Substitutions in a minibinder against a DUF7716 domain-containing protein

The surface that the binder covers on its target, a DUF7716 domain-containing protein from Polyangia, is made of helices and adjoining loops, where glutamates and aspartates lie among valines and aromatic rings.

Target sequence: MNLIDAVAMIHTLDQELAICAKRPWTGDAECVTVMLDRSDKVPTATTDAGFEYLLEVHVALEVLEVFGDREPTLDQKLRLIIFYAENDAFPDWVYDD

The starting binder has 92 residues and meets this surface with helices 1 and 4.

Starting sequence: SREAREQLLYAIKKALEEAPDPDALYRYVVDIVERFLERHGLDSSDFKRKVSKSYRAAKAEAKSEGSASRAMRRFKRRVKIELAKLLRKLRA

This is the structural model for those sequences.
């Protein structure tokens, strides 16, 4: 599965799973969904395979709430999720219509 | 106006960076947004209600699991989201 596919189907994913992706984080990035361990860490097998924590599914869904009643494109959702995962902050264009 | 919006964003960004715990963040954010909306003749009750709900959830989570850092991150995220929604309403 790649990252754009995960975003496209995000409402069907288990909210408790973490999305992990290989760098560089683009729509084509290989990604997996995994359960974090009891310490909220990515399992060693996943990090050994080259995947890094991006966001938990429920966090990504909360981030997407910022669109409100707007109907974002898949690319807008993807760019927002990646930006938020990298910056722990919203990009400036979220505040503009 | 763009300048007023930028000033609000800057003030909230500083509050997010400087607040040591959910109690301080809640007080900073509510004070900043209340003063801003009052200057513009606007009601703050909806914003305060939503942020207050998240604040109470963050305090409960921090106590039960010793997960203070995770609770604070979740609360900060909710503040950012509600601010974005507020700013878009002000443009309409």
């Amino acid at each position: 599965m790649n990252l754009i596919d995960a975003v496209a189907m995000i409402h069907t994913l288990d909210q408790e799973l973490a999305i992990c992706a290989k760098r560089p984080w683009t729509g084509d990035a290989e990604c997996v969904t995994v359960m974090l361990d009891r310490s909220d860490k990515v399992p060693t097998a996943t990090t050994d395979a080259g995947f890094e924590y991006l966001l938990e599914v429920h966090v990504a869904l909360e981030v997407l709430e910022v669109f409100g009643d707007r109907e974002p494109t898949l690319d807008q959702k993807l760019r927002l999720i990646i930006f938020y995962a990298e910056n722990d902050a919203f990009p400036d264009w979220v505040y503009d219509d | 106006s763009r300048e007023a919006r930028e000033q609000l964003l800057y003030a909230i960004k500083k509050a997010l960076e400087e607040a040591p715990d959910p109690d301080a963040l809640y007080r900073y954010v509510v004070d900043i947004v209340e003063r801003f909306l009052e200057r513009h003749g606007l009601d703050s009750s909806d914003f305060k209600r939503k942020v207050s709900k998240s604040y109470r959830a963050a305090k409960a989570e921090a106590k039960s699991e010793g997960s203070a850092s995770r609770a604070m991150r979740r609360f900060k995220r909710r503040v950012k989201i509600e601010l974005a929604k507020l700013l878009r309403k002000l443009r309409a």

Every structure and outcome here comes from computed predictions of the complex, not from measurement. Each mutant makes its substitutions in the running best, which at first is the starting binder.

1. Problem: How does a mutant with lysine in place of Arg78, arginine in place of Lys80 and isoleucine in place of Leu87, all in helix 4, bind compared with the running best? Solution: It is predicted to bind more weakly. Position 78 loses its salt bridge to target Glu65. Arg80 still pairs with target Asp88 but lets go of that residue's backbone and of target Phe90, while Ile87 stays against target Tyr95. The cost cannot be assigned to any one substitution.

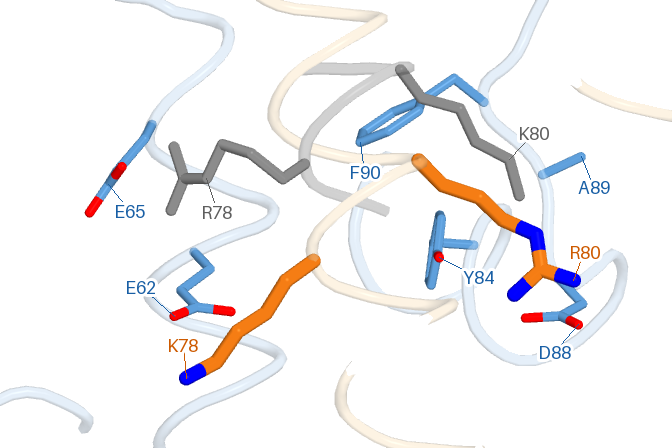
Arginine in place of Lys80 and lysine in place of Arg78, with old side chains gray, new ones orange and target residues, including Glu65, Asp88 and Phe90, blue. Each close-up shows one of several predicted models, with close polar atoms joined by dashes; the text follows the consensus of the predictions, so the two can differ.

2. Problem: Is a mutant with phenylalanine in place of Arg78 worse at binding than the running best? Solution: Yes, it is predicted to be worse. The salt bridge to target Glu65 disappears, and the ring finds no lasting partner. This acidic spot seems to call for a positive charge.

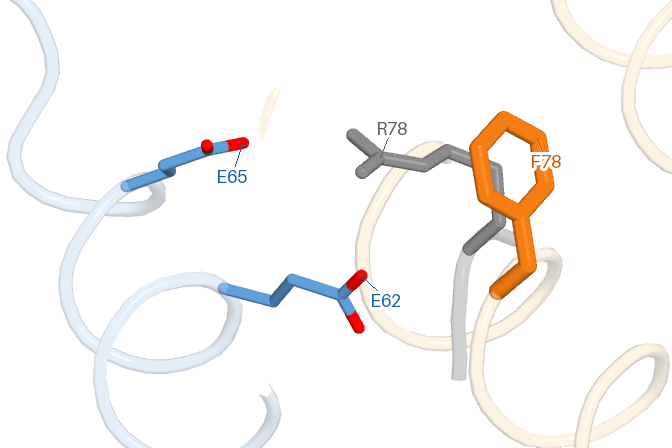
Phenylalanine in place of Arg78, with target Glu62 and Glu65.

3. Problem: With asparagine in place of Ile81, in helix 4, does binding go down? Solution: Yes, predicted binding goes down. Isoleucine rests against target Glu62 and Phe90. Asparagine still touches the ring and hydrogen-bonds to the glutamate's backbone, but a polar amide is probably a poor exchange for hydrocarbon beside an aromatic face.

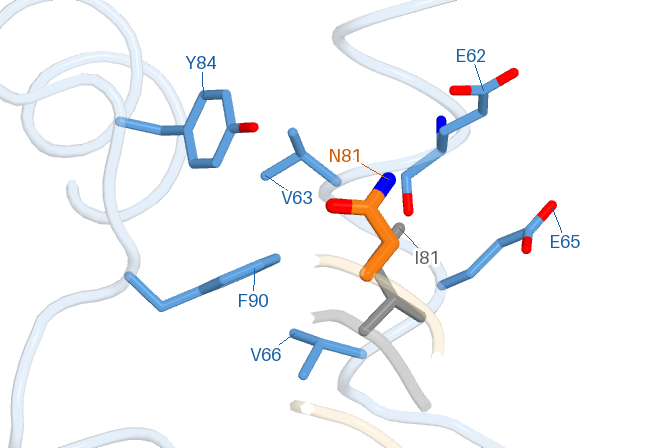
Asparagine in place of Ile81, with target Glu62, Val66 and Phe90.

4. Problem: Suppose the running best acquires lysine in place of Arg5, alanine in place of Leu9 and arginine in place of Ile81. Which way does binding move? Solution: Far downward, by prediction. In helix 1, Arg5 originally pairs with target Asp96 and Leu9 leans on target Tyr95. The mutant cannot be placed reliably on the target, so its contacts are unknown. Burying a charge at position 81 is a plausible cause, though it is not tested alone.

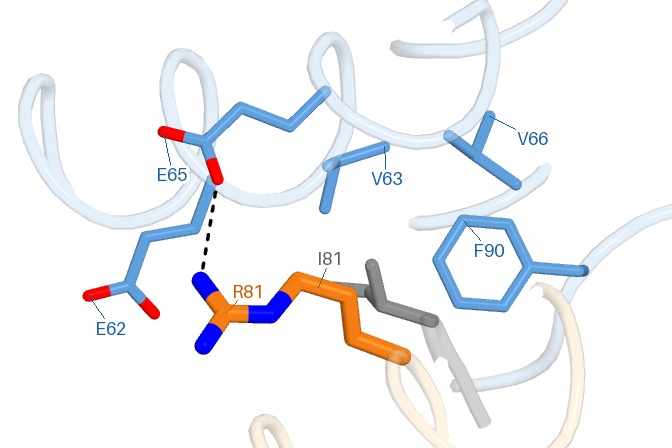
Arginine in place of Ile81, with target Glu62, Val66 and Phe90.

5. Problem: How does a mutant with histidine in place of Leu9 and arginine in place of Ala92 fare against the running best? Solution: It is predicted to fare better and becomes the running best. His9 lies against target Tyr95 as leucine does, and position 92, at the binder's tail, has no stable contact in either form. Binder Lys85 even loses its hold on target Glu65, so the contacts do not explain the gain.

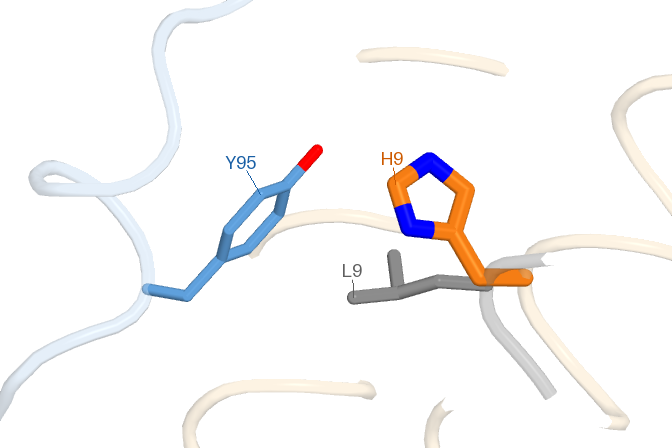
Histidine in place of Leu9, with target Tyr95.

6. Problem: Describe how a mutant with glutamine in place of Arg77, in helix 4, binds compared with the running best. Solution: It is predicted to bind far more weakly. Arginine lies across target Val59 and Tyr84 while forming a salt bridge with target Glu62. The shorter, neutral glutamine only grazes target Val59, Tyr84 and Asp88. New salt bridges elsewhere do not make up the loss, suggesting that this site needs arginine's combination of reach and charge.

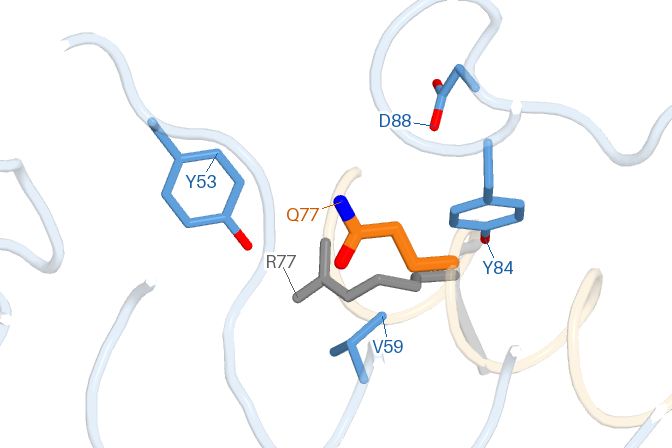
Glutamine in place of Arg77, with the old binder laid onto the new pose and target Val59, Tyr84 and Asp88 drawn.

7. Problem: Is binding worse with leucine in place of Ala84, asparagine in place of Leu87 and glutamine in place of Arg91, all in helix 4? Solution: Yes, it is computed to be worse. Leu84 adds target Val66, Phe90 and Val94 to alanine's contact with target Tyr95. However, Asn87 hardly reaches that tyrosine, and Gln91 hydrogen-bonds to its backbone while giving up a salt bridge to target Asp96. The losses may outweigh the added packing, or leucine may itself fit poorly.

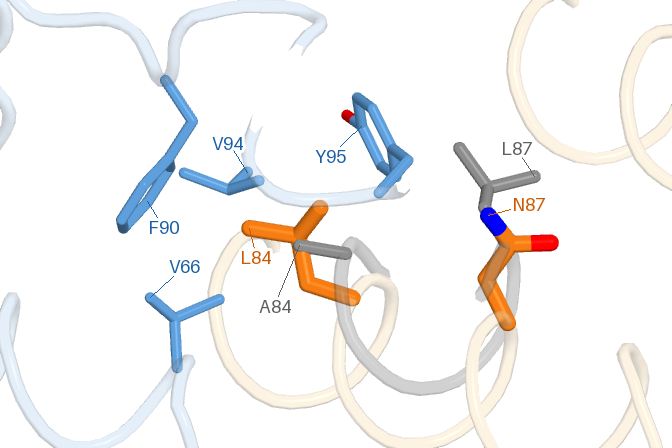
Leucine in place of Ala84 and asparagine in place of Leu87, with target Val66, Phe90, Val94 and Tyr95.

8. Problem: With tryptophan in place of Leu87, does binding fall? Solution: Yes, modelled binding falls. Tryptophan keeps the contact with target Tyr95 and adds a hydrogen bond to its backbone, but binder Lys80 loses its salt bridge to target Asp88. The bulky ring may shift how the helix sits.

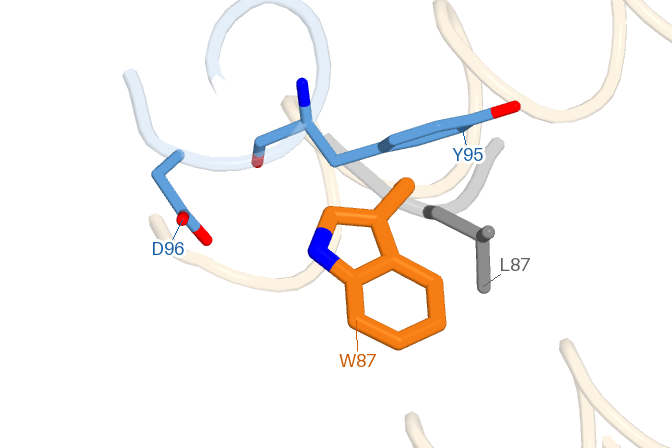
Tryptophan in place of Leu87, with target Tyr95 and Asp96.

9. Problem: If the running best takes lysine in place of Leu87, which way does binding move? Solution: It is expected to move downward. Both side chains lie against target Tyr95, so the contacts alone give no reason. Leucine's branched, uncharged shape may simply suit the ring better.

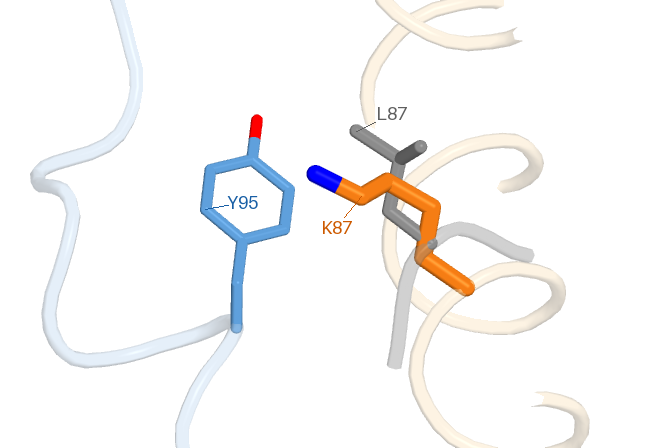
Lysine in place of Leu87, with target Tyr95.

10. Problem: How does a mutant with valine in place of Ala84 fare? Solution: It is predicted to fare better and becomes the running best. Alanine touches only target Tyr95, whereas valine also reaches target Val66, Phe90 and Val94, apparently filling a hydrophobic hollow. Binder Ile81 gains contact with target Val66 and binder Lys80 hydrogen-bonds to target Tyr84, although binder Arg88 loses its bond to the backbone of target Val66.

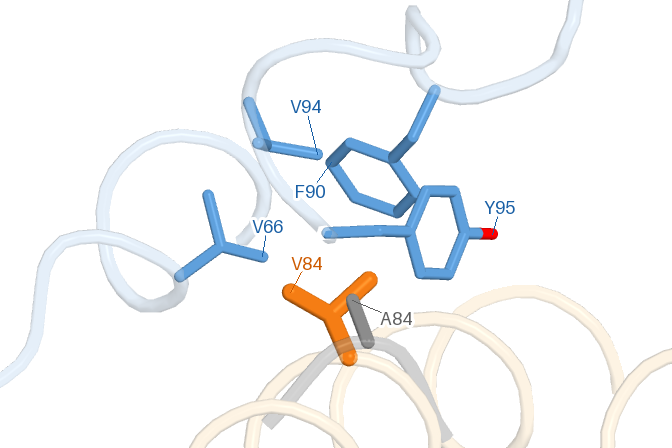
Valine in place of Ala84, with target Val66, Phe90, Val94 and Tyr95.

11. Problem: Describe how a mutant with arginine in place of Ile81 and leucine in place of Val84 binds compared with the running best. Solution: It is predicted to bind far more weakly. The original pair covers target Glu62, Val66, Phe90, Val94 and Tyr95, while the mutant has no trustworthy bound arrangement. Both mutants carrying Arg81 end this way, which casts suspicion on a long, charged side chain here without isolating it.

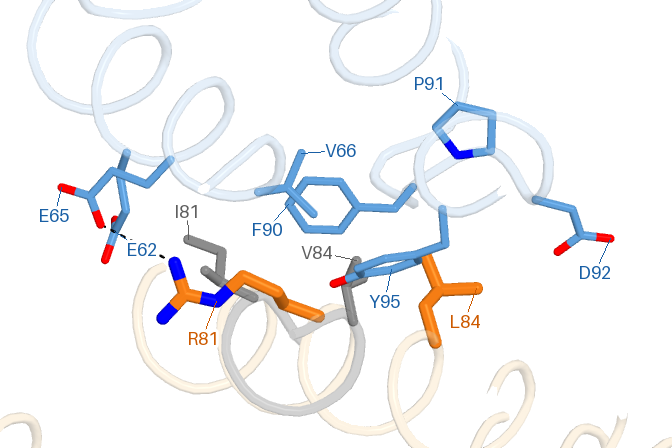
Leucine in place of Val84 and arginine in place of Ile81, with target Glu62, Val66, Phe90 and Tyr95.

12. Problem: Is a mutant with glutamine in place of Arg78 worse at binding? Solution: Yes, it is predicted to be worse. A hydrogen bond to target Glu62 replaces the salt bridge to target Glu65. Since lysine also misses that bridge in mutant 1, arginine's length probably matters along with its charge.

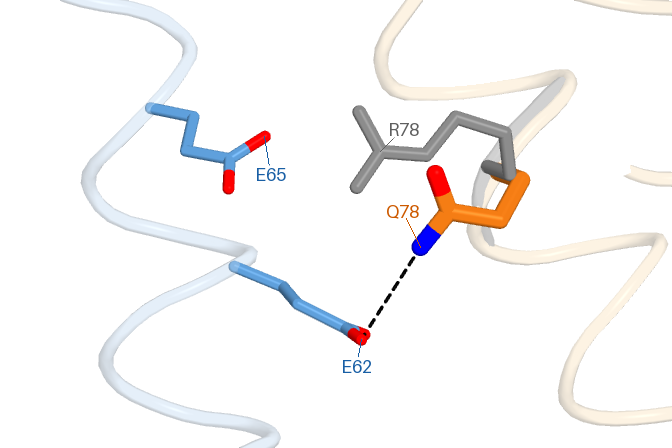
Glutamine in place of Arg78, with target Glu62 and Glu65.

13. Problem: With lysine in place of Arg91, does binding go down? Solution: No, predicted binding stays about level, and the running best keeps arginine. Here arginine rests against target Asp96, whereas lysine forms a salt bridge with it. Either positive side chain seems acceptable near the target's acidic tail.

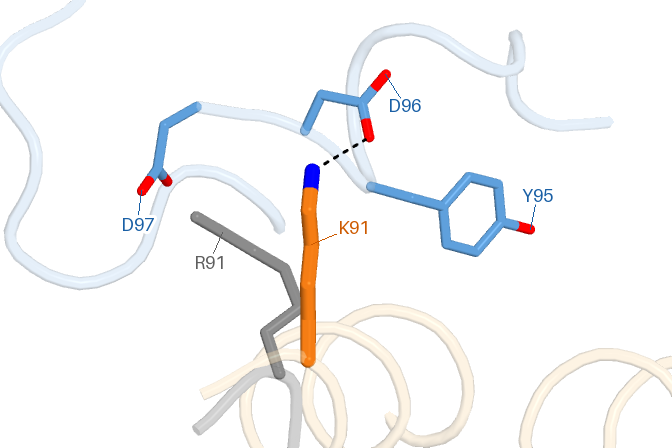
Lysine in place of Arg91, with target Tyr95, Asp96 and Asp97.

14. Problem: Suppose the running best acquires leucine in place of Lys85, in helix 4. Which way does binding move? Solution: Upward, by prediction, and this mutant becomes the running best. Lysine, which by this stage again pairs with target Glu65, gives way to a side chain that settles against target Val66. Extending the hydrophobic contact appears to be worth more than this salt bridge, which comes and goes between models.

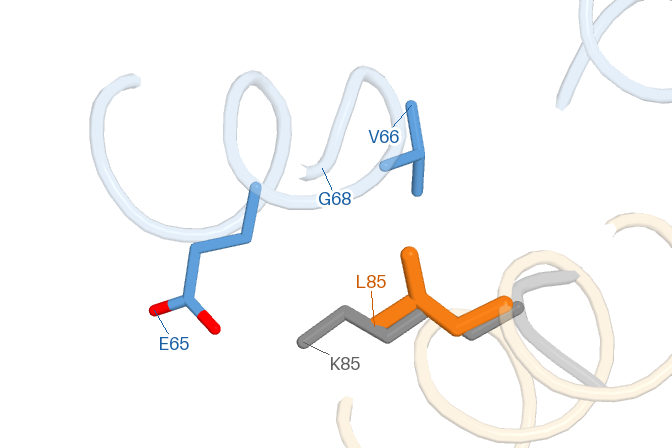
Leucine in place of Lys85, with target Glu65, Val66 and Gly68.

15. Problem: How does a mutant with tyrosine in place of binder Arg70 and tryptophan in place of Leu85, both in helix 4, fare? Solution: It is predicted to fare worse. Tyr70 trades a salt bridge with target Asp40 for packing and a hydrogen bond with target Glu56. Trp85 keeps target Val66 and reaches target Gly68, while binder His9 loses a hydrogen bond to target Tyr95. Either the lost charge or the added bulk could be responsible.

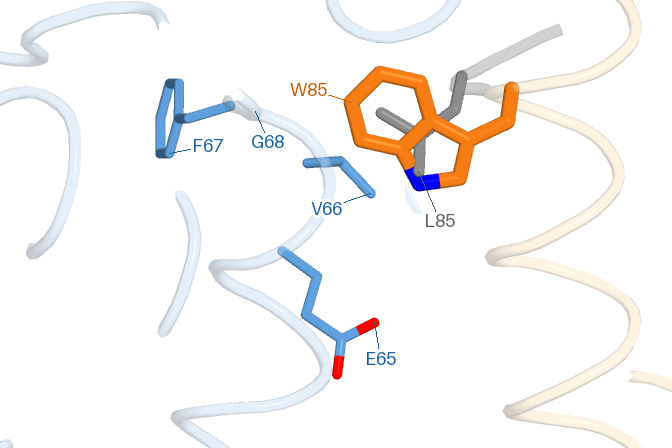
Tryptophan in place of Leu85, with target Glu65, Val66, Phe67 and Gly68.

16. Problem: Describe how a mutant with tyrosine in place of Arg78, arginine in place of Lys80 and valine in place of Leu87 binds. Solution: It is predicted to bind far more weakly than the running best. Tyr78 drops the salt bridge to target Glu65 and hydrogen-bonds to target Glu62. Arg80 retains target Tyr84, Asp88 and Phe90, and Val87 still meets target Tyr95. The missing bridge fits earlier results, but the contacts do not fully explain so large a drop.

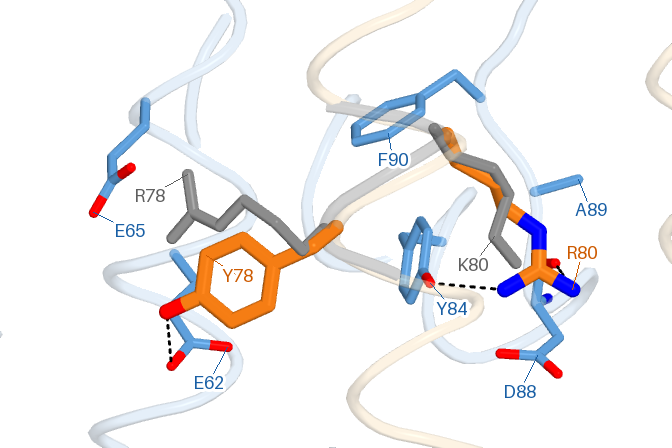
Arginine in place of Lys80 and tyrosine in place of Arg78, with target Glu62, Glu65, Tyr84, Asp88 and Phe90.

17. Problem: Is binding worse with isoleucine in place of Val79, valine in place of Leu83 and leucine in place of Arg88, all in helix 4? Solution: No, it is predicted to be better, and all three enter the running best. Arg88 bonds to target Asp97 and the backbone of target Val94, but sits close to the like charge of target Arg70. Leu88 lies against target Arg70 and Tyr95 without that repulsion, a plausible benefit. Positions 79 and 83 have no lasting target contact before or after, yet could contribute through the binder's fold.

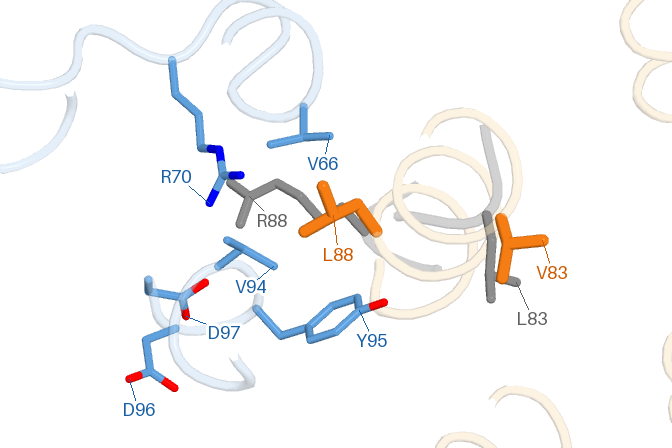
Leucine in place of Arg88 and valine in place of Leu83, with target Arg70, Val94, Tyr95 and Asp97.

18. Problem: With proline in place of Asp31, in helix 2, and glutamate in place of Ser69, in helix 4, does binding go down? Solution: No, computed binding stays about level, and neither substitution is kept. Neither position engages the target steadily before or after, which probably explains the indifference, even though proline often disturbs helices.

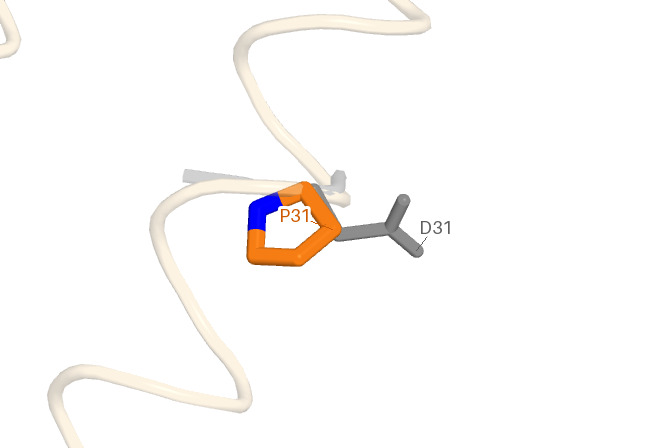
Proline in place of Asp31, with no target residue near enough to draw.

The best design overall is mutant 17, predicted to bind far better than the start, with a confidently modelled interface. It carries forward His9, Ile79, Val83, Val84, Leu85, Leu88 and Arg92.

Final sequence: SREAREQLHYAIKKALEEAPDPDALYRYVVDIVERFLERHGLDSSDFKRKVSKSYRAAKAEAKSEGSASRAMRRFKRRIKIEVVLLLLKLRR

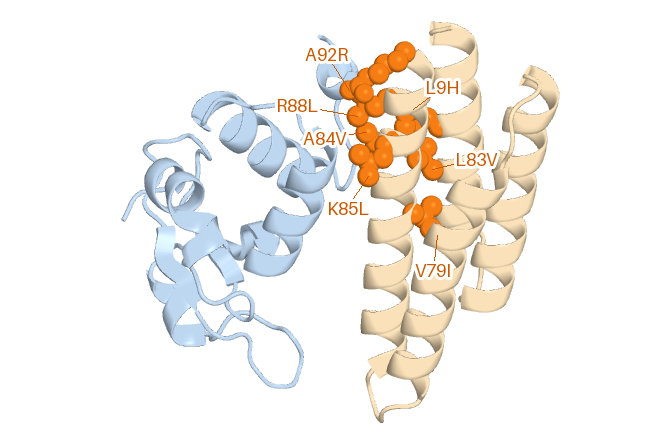
The whole final complex, with the target pale blue, the binder pale orange and the side chains that differ from the start as orange spheres.

The predictions favor a binder whose helix 4 lays medium-sized aliphatic side chains over target Val66, Phe90 and Tyr95. Binder Ile81, Val84, Leu85 and Leu87 each have support from single substitutions, while Leu88, beside target Arg70, is supported only in combination. Binder Arg5 and His9 also meet target Tyr95 from helix 1.

Around this patch, the predictions favor positive charges that reach the target's acids, especially binder Arg77 for target Glu62 and binder Arg78 for target Glu65. Binder Lys80 and Arg70 pair with target Asp88 and Asp40 respectively, though neither is changed alone, and binder position 91 accepts arginine or lysine. On the binder, the predictions argue against polar or charged residues at 81, neutral replacements at 77 or 78, tryptophan or lysine at 87 and, more tentatively, a positive charge facing target Arg70.